# Nanobody mutations against a winged helix-turn-helix protein

The target is a winged helix-turn-helix domain-containing protein from Caulobacteraceae bacterium.

Target sequence: MPFVEPGETHHPNKPIGSKQCQQILSHLQSGRPITALEALNLYGIFRLASRIHDLKKNGIAIKSRDVETETGKKVSQYYID

Starting nanobody, numbered sequentially along the chain: QVQLQESGGGLVQAGGSLRLSCAASGTTVSTSSMGWYRQAPGKEREFVAAIFSDGSTDYADSVKGRFTISRDNAKNTVYLQMNSLKPEDTAVYYCAVLEKDRRTGKVRPYWGQGTQVTVSS

Co-folded model of the target and the binder:
Amino acid sequence: MPFVEPGETHHPNKPIGSKQCQQILSHLQSGRPITALEALNLYGIFRLASRIHDLKKNGIAIKSRDVETETGKKVSQYYID
Amino acid sequence: QVQLQESGGGLVQAGGSLRLSCAASGTTVSTSSMGWYRQAPGKEREFVAAIFSDGSTDYADSVKGRFTISRDNAKNTVYLQMNSLKPEDTAVYYCAVLEKDRRTGKVRPYWGQGTQVTVSS
Repeated sequence: MPFVEPGETHHPNKPIGSKQCQQILSHLQSGRPITALEALNLYGIFRLASRIHDLKKNGIAIKSRDVETETGKKVSQYYID
Repeated sequence: QVQLQESGGGLVQAGGSLRLSCAASGTTVSTSSMGWYRQAPGKEREFVAAIFSDGSTDYADSVKGRFTISRDNAKNTVYLQMNSLKPEDTAVYYCAVLEKDRRTGKVRPYWGQGTQVTVSS
């Protein structure tokens, strides 16, 4: 049975997979909400919504809300209670 | 130094087509993950399309079937073919590349200056 290597660094040229989901899940579980641009800037994730969808399919209770940024722009923000 | 230059924007009638180009320097398109984002007035920049180093692609639901991302490795350029354009596609379109920031070691996006696309009814 193969082992999953703990702490493997993100490689932006690799296919979309569980590593990006793990990054997002760890971020949310620390009590921090996240937006699409934050996911791109922090983790190099082009499409946060797809990772959120995958996490929800695996039973993670992720909620969303619309928030206004400091510059007045409306964005979707994801969080875990 | 990573630099991205978008071109190909303009004014087009609804139902029309445009092809955007993103010429890259300081990075290699064939080994990079690159994408297109767009920003309409008063809105956050939103994902449109990506092409990954292995050649696979991804699209926002709102553009699937109408937009196609591609690359020309010899010209170090990424393209966005936009067909069946709608007024809601009106935005500034930005090219992005994911590269490691040499100062911090973290992967981050580098952006072009943007090109305006305006779709009139």

All structures and binding outcomes here are computed predictions, with no experiment behind them.

1. The first variant changes the nanobody's aspartate 54 to phenylalanine and aspartate 58 to glutamine, both in CDR2. Verdict: a large predicted loss. Asp54 has no steady target contact, while Asp58 forms a salt bridge with target Arg47. Losing that charge may be why no reliable pose emerges, though the mutations are not separated. The starting design remains the baseline.

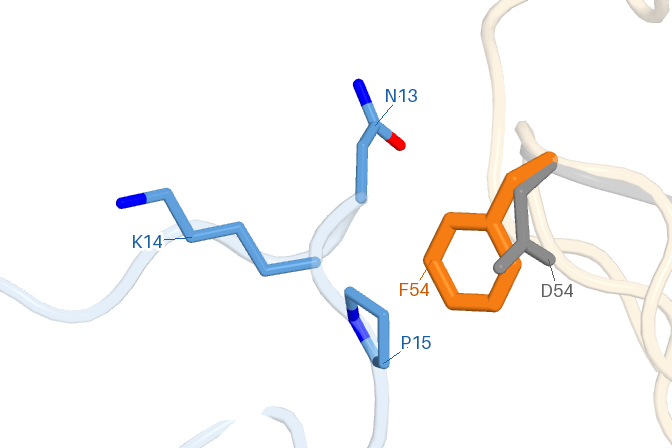
Aspartate 54 (gray) to phenylalanine (orange), overlaid on the baseline pose, with target Asn13, Lys14 and Pro15 in blue. Throughout, dashed lines are the polar contacts of just the one model drawn; the description keeps to bonds found in a majority of the models.

2. On this prediction, leucine 98 to phenylalanine in CDR3 would make binding much weaker. Leu98 rests against target Gly44 and Phe46, and the variant cannot be placed with confidence. A rigid ring probably needs more room than this target loop allows.

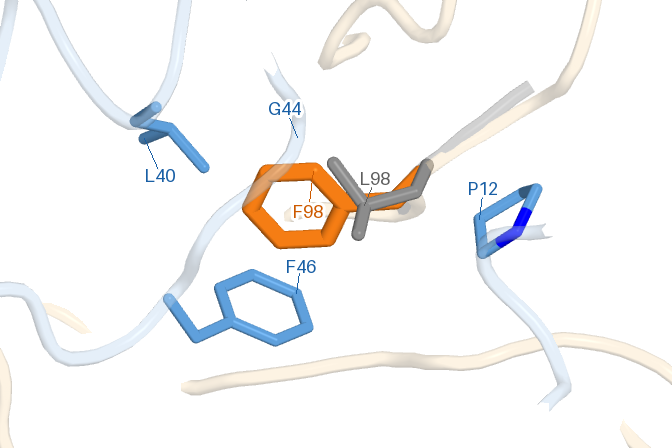
Leucine 98 to phenylalanine, overlaid on the baseline pose near target Leu40, Gly44 and Phe46.

3. When phenylalanine 52 to methionine is introduced into CDR2, predicted binding improves. Both side chains contact target Phe46, so the contacts alone do not explain the gain. Flexible methionine may fit around that ring more easily. Met52 joins the baseline.

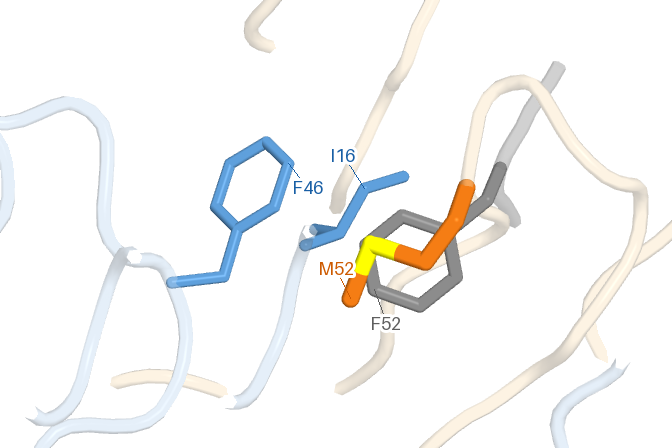
Phenylalanine 52 to methionine, with target Ile16 and Phe46.

4. This variant takes proline 109 to glutamate in CDR3. Verdict: a large computed loss. Pro109 lies against Leu40 on a target helix, and the variant has no dependable pose. Glutamate brings charge to a nonpolar contact and removes proline's backbone constraint, and either could be responsible.

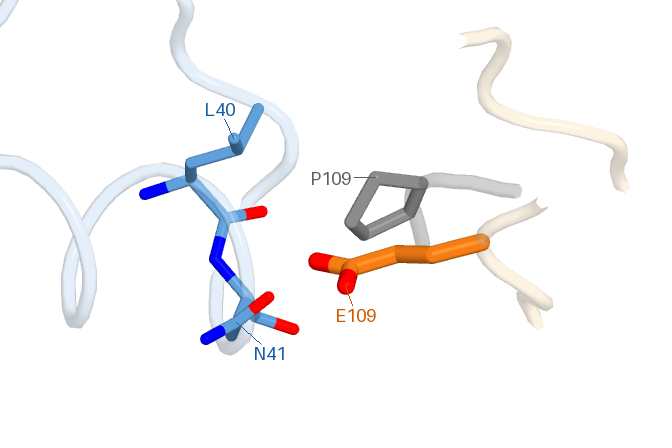
Proline 109 to glutamate, overlaid on the baseline pose near target Leu40 and Asn41.

5. As modelled, aspartate 58 to glutamate with tyrosine 59 to phenylalanine, both in CDR2, would make binding stronger. Residue 58 still leans on target Arg47, but its salt bridge moves to target Arg51, plausibly through glutamate's longer reach. Residue 59 sheds its hydroxyl and keeps its backbone hydrogen bond to Arg47. Neither mutation can be credited alone, and both carry forward.

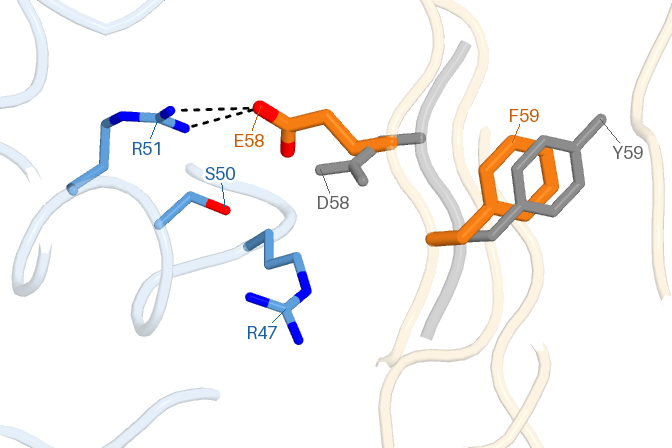
Aspartate 58 to glutamate and tyrosine 59 to phenylalanine, with target Arg47, Ser50 and Arg51.

6. When methionine 52 to tryptophan and phenylalanine 59 to aspartate are introduced, predicted binding declines sharply. In the baseline, Met52 touches target Ile16 and Phe46, and the Phe59 backbone bonds to target Arg47. The variant yields no convincing complex. Tryptophan may be too bulky, or aspartate may unsettle the bonded backbone.

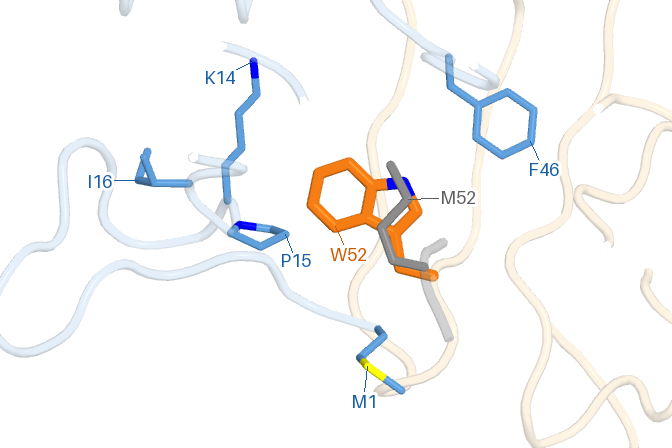
Methionine 52 to tryptophan, with target Pro15, Ile16 and Phe46.

7. Serine 33 to phenylalanine in CDR1 is paired with glutamate 58 to tyrosine. Verdict: a large predicted loss. Ser33 only grazes target Phe46, whereas Glu58 contacts target Arg47 and pairs with Arg51. The binding mode becomes uncertain, perhaps because the arginines lose their acidic partner, though crowding at 33 could contribute.

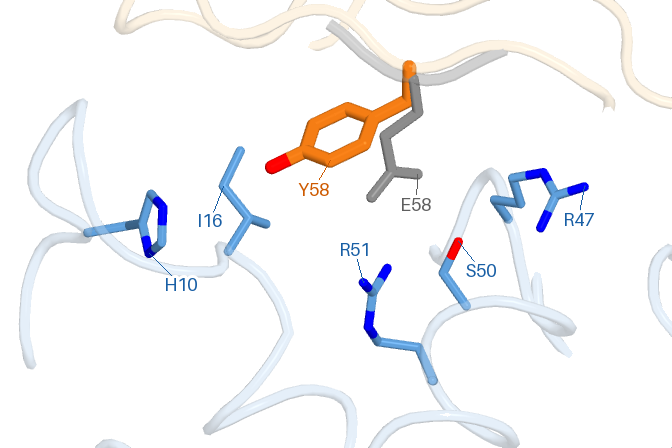
Glutamate 58 to tyrosine, overlaid on the baseline pose near target Arg47, Ser50 and Arg51.

8. On this prediction, alanine 50 to arginine with serine 56 to methionine, both in CDR2, would make binding far weaker. Ala50 sits against target Phe46, while Ser56 makes no lasting contact. No trustworthy pose results. A long, charged side chain beside Phe46 is the likelier cause, but it is not tested alone.

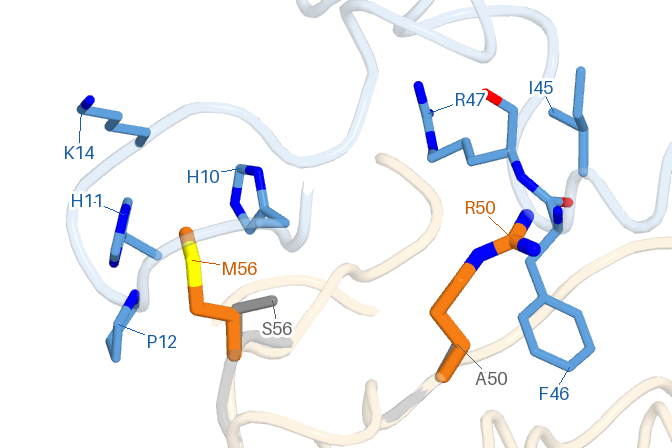
Alanine 50 to arginine and serine 56 to methionine, overlaid on the baseline pose near target His10, Phe46 and Arg47.

9. When serine 33 to tyrosine and leucine 98 to glutamine are made in the baseline, computed binding falls steeply. Ser33 is at the fringe of target Phe46, and Leu98 covers both that ring and target Gly44. The variant has no well-defined placement, which could reflect added bulk at 33, polarity at 98, or both.

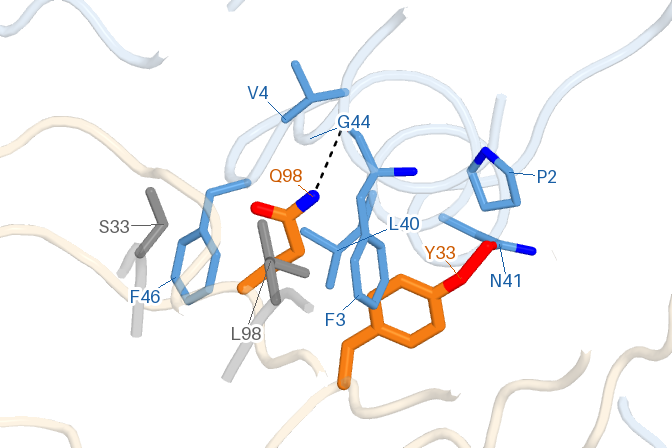
Leucine 98 to glutamine and serine 33 to tyrosine, with target Leu40, Gly44 and Phe46.

10. Alanine 50 to leucine is paired with leucine 98 to isoleucine. Verdict: a predicted gain. Both positions keep their contact with target Phe46, and 98 still meets target Gly44. Elsewhere, nanobody Ala96 now reaches Phe46, Met52 loses touch with it, and Glu58 gains a hydrogen bond to target Ser50. This suggests a better nonpolar fit around the ring. Both mutations enter the baseline.

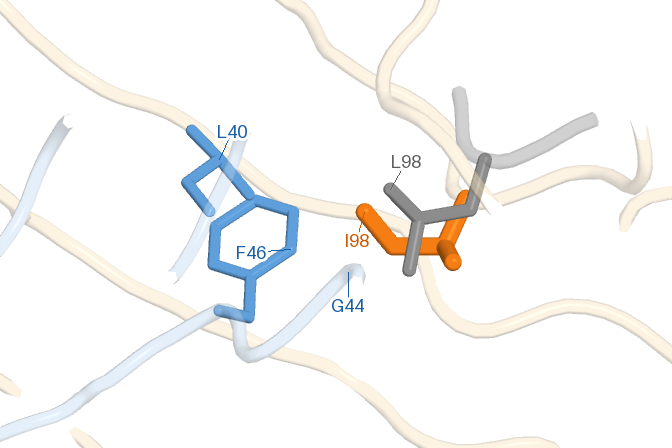
Leucine 98 to isoleucine, with target Leu40, Gly44 and Phe46.

11. As modelled, phenylalanine 59 to tryptophan would make binding weaker. The backbone hydrogen bond to target Arg47 is present with either ring, so the contacts leave the decline unexplained. Phe59 stays.

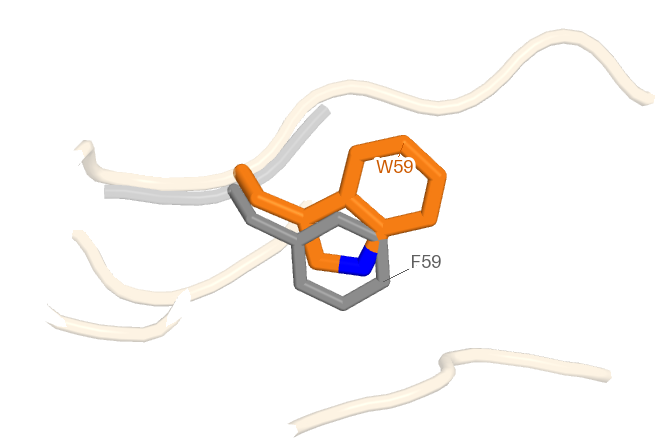
Phenylalanine 59 to tryptophan, with no target residue near enough to draw.

12. When glutamate 58 to histidine is introduced, predicted binding declines greatly. Glu58 hydrogen-bonds to target Ser50 in the baseline, and the variant finds no reliable pose. Histidine can also form hydrogen bonds, so the carboxylate's charge or geometry probably matters here. That reading also fits the glutamine and tyrosine variants.

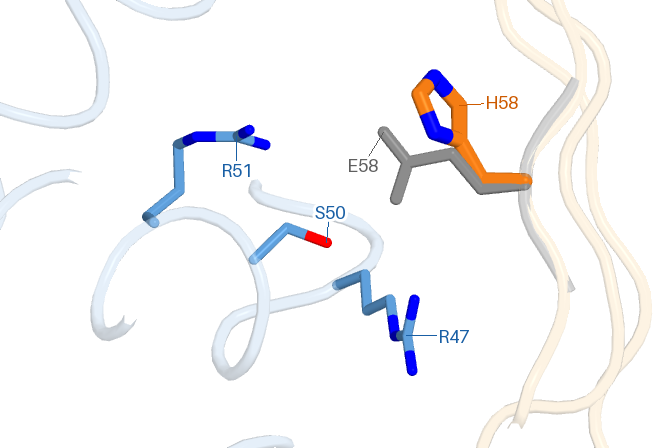
Glutamate 58 to histidine, overlaid on the baseline pose near target Arg47, Ser50 and Arg51.

13. Proline 109 to glutamate is tried on the current baseline. Verdict: again a large predicted loss. Pro109 still contacts target Leu40, and replacing it leaves the complex poorly defined. The mutations adopted since variant 4 do not appear to compensate.

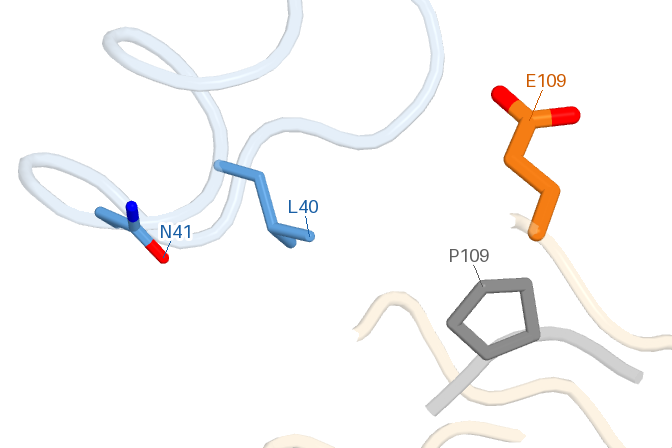
Proline 109 to glutamate, with target Leu40 and Asn41.

14. On this prediction, methionine 34 to phenylalanine in CDR1 with lysine 106 to arginine in CDR3 would make binding much weaker. Before and after, residue 34 only brushes target Phe46 and residue 106 has no stable contact. Nanobody Ser33 gains contact with Phe46, while framework Tyr37 loses target Leu37. These shifts do not clearly explain so large a drop. Residue 34 usually faces the nanobody core, so a ring there might distort the binding face.

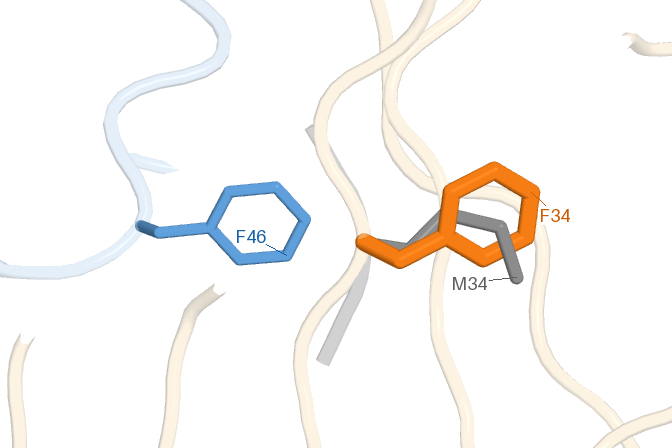
Methionine 34 to phenylalanine, with target Phe46.

15. When proline 109 to glycine is introduced, expected binding drops sharply. Glycine has no side chain to replace proline's against target Leu40, and no credible pose emerges. Since both glycine and glutamate fare badly, the likely cause is the loss of proline's packing or rigidity, more than added charge.

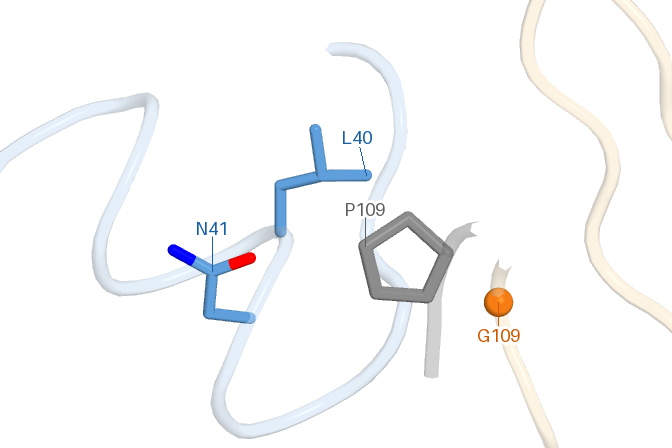
Proline 109 to glycine, overlaid on the baseline pose near target Leu40 and Asn41.

16. Isoleucine 98 to leucine restores the starting residue while keeping Leu50. Verdict: a large computed loss. Either isomer contacts target Gly44 and Phe46. With leucine, nanobody Ser33 gains Phe46, but framework Phe47 loses it and Tyr37 loses target Leu37. This isolates the value of Ile98 alongside Leu50, and its branching may help the framework seat against the target.

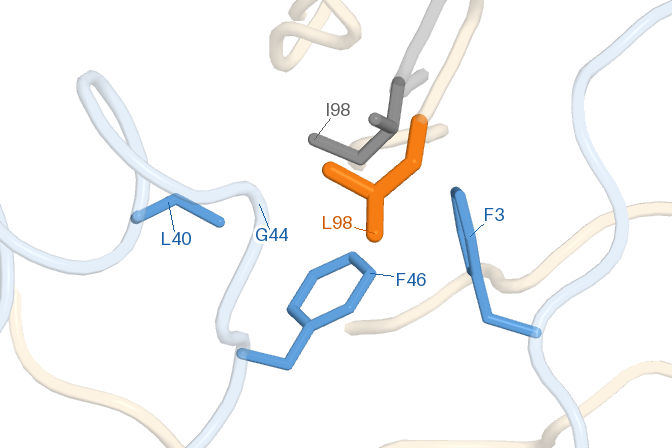
Isoleucine 98 to leucine, with target Phe3, Leu40, Gly44 and Phe46.

17. As modelled, aspartate 54 to isoleucine with isoleucine 98 to phenylalanine would make binding far weaker. Asp54 has no consistent target partner, while Ile98 fits against target Gly44 and Phe46. The variant cannot be placed reliably. Variant 2 points to the ring at 98, though a cost at 54 cannot be excluded.

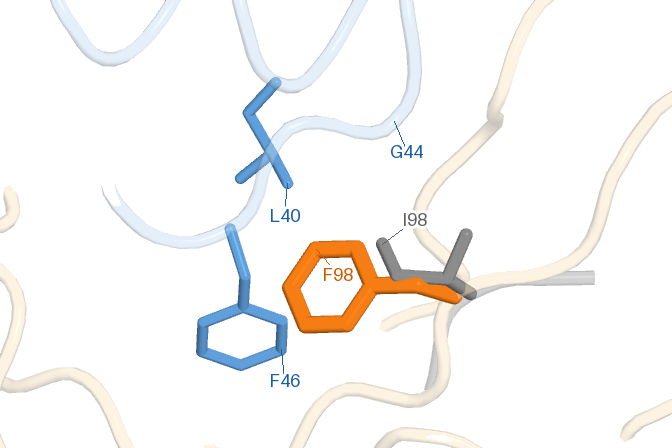
Isoleucine 98 to phenylalanine, overlaid on the baseline pose near target Leu40, Gly44 and Phe46.

The best design overall is variant 10, carrying Leu50, Met52, Glu58, Phe59 and Ile98. Its predicted interface is far better than the starting one and is modelled with moderate confidence.

Final sequence: QVQLQESGGGLVQAGGSLRLSCAASGTTVSTSSMGWYRQAPGKEREFVALIMSDGSTEFADSVKGRFTISRDNAKNTVYLQMNSLKPEDTAVYYCAVIEKDRRTGKVRPYWGQGTQVTVSS

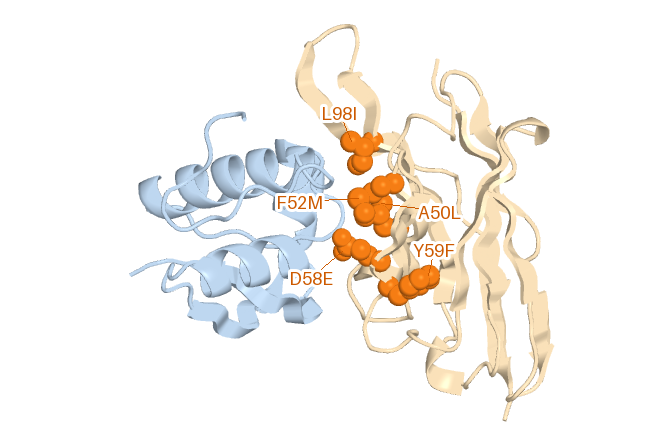
The final complex, with the target pale blue, the nanobody pale orange and the mutated side chains as orange spheres.

The predictions favor a binder that surrounds target Phe46 with closely fitted, largely nonpolar side chains. Nanobody Tyr37 and Phe47 supply aromatic rings, with Tyr37 also hydrogen-bonding to the Phe46 backbone, while Leu50, Ala96 and Ile98 supply aliphatic surface. Shape matters at 98, where isoleucine is preferred to leucine when Leu50 is present. On the neighboring helix, target Leu40 is covered by nanobody Tyr37, Pro109 and Trp111.

Around this core, the models favor acidic groups: nanobody Glu58 bonds to target Ser50, and the unmutated Asp61 and Glu44 pair with target Arg47 and Lys73, respectively. Nanobody Phe59 holds Arg47 through its backbone.

The predictions argue against replacing Pro109, removing the acid at 58, or using phenylalanine at 98 or tryptophan at 59, and they prefer methionine to a ring at 52. Arginine at 50, glutamine at 98 and aromatics at 33 or 34 are also suspect, though each appears only in a paired variant.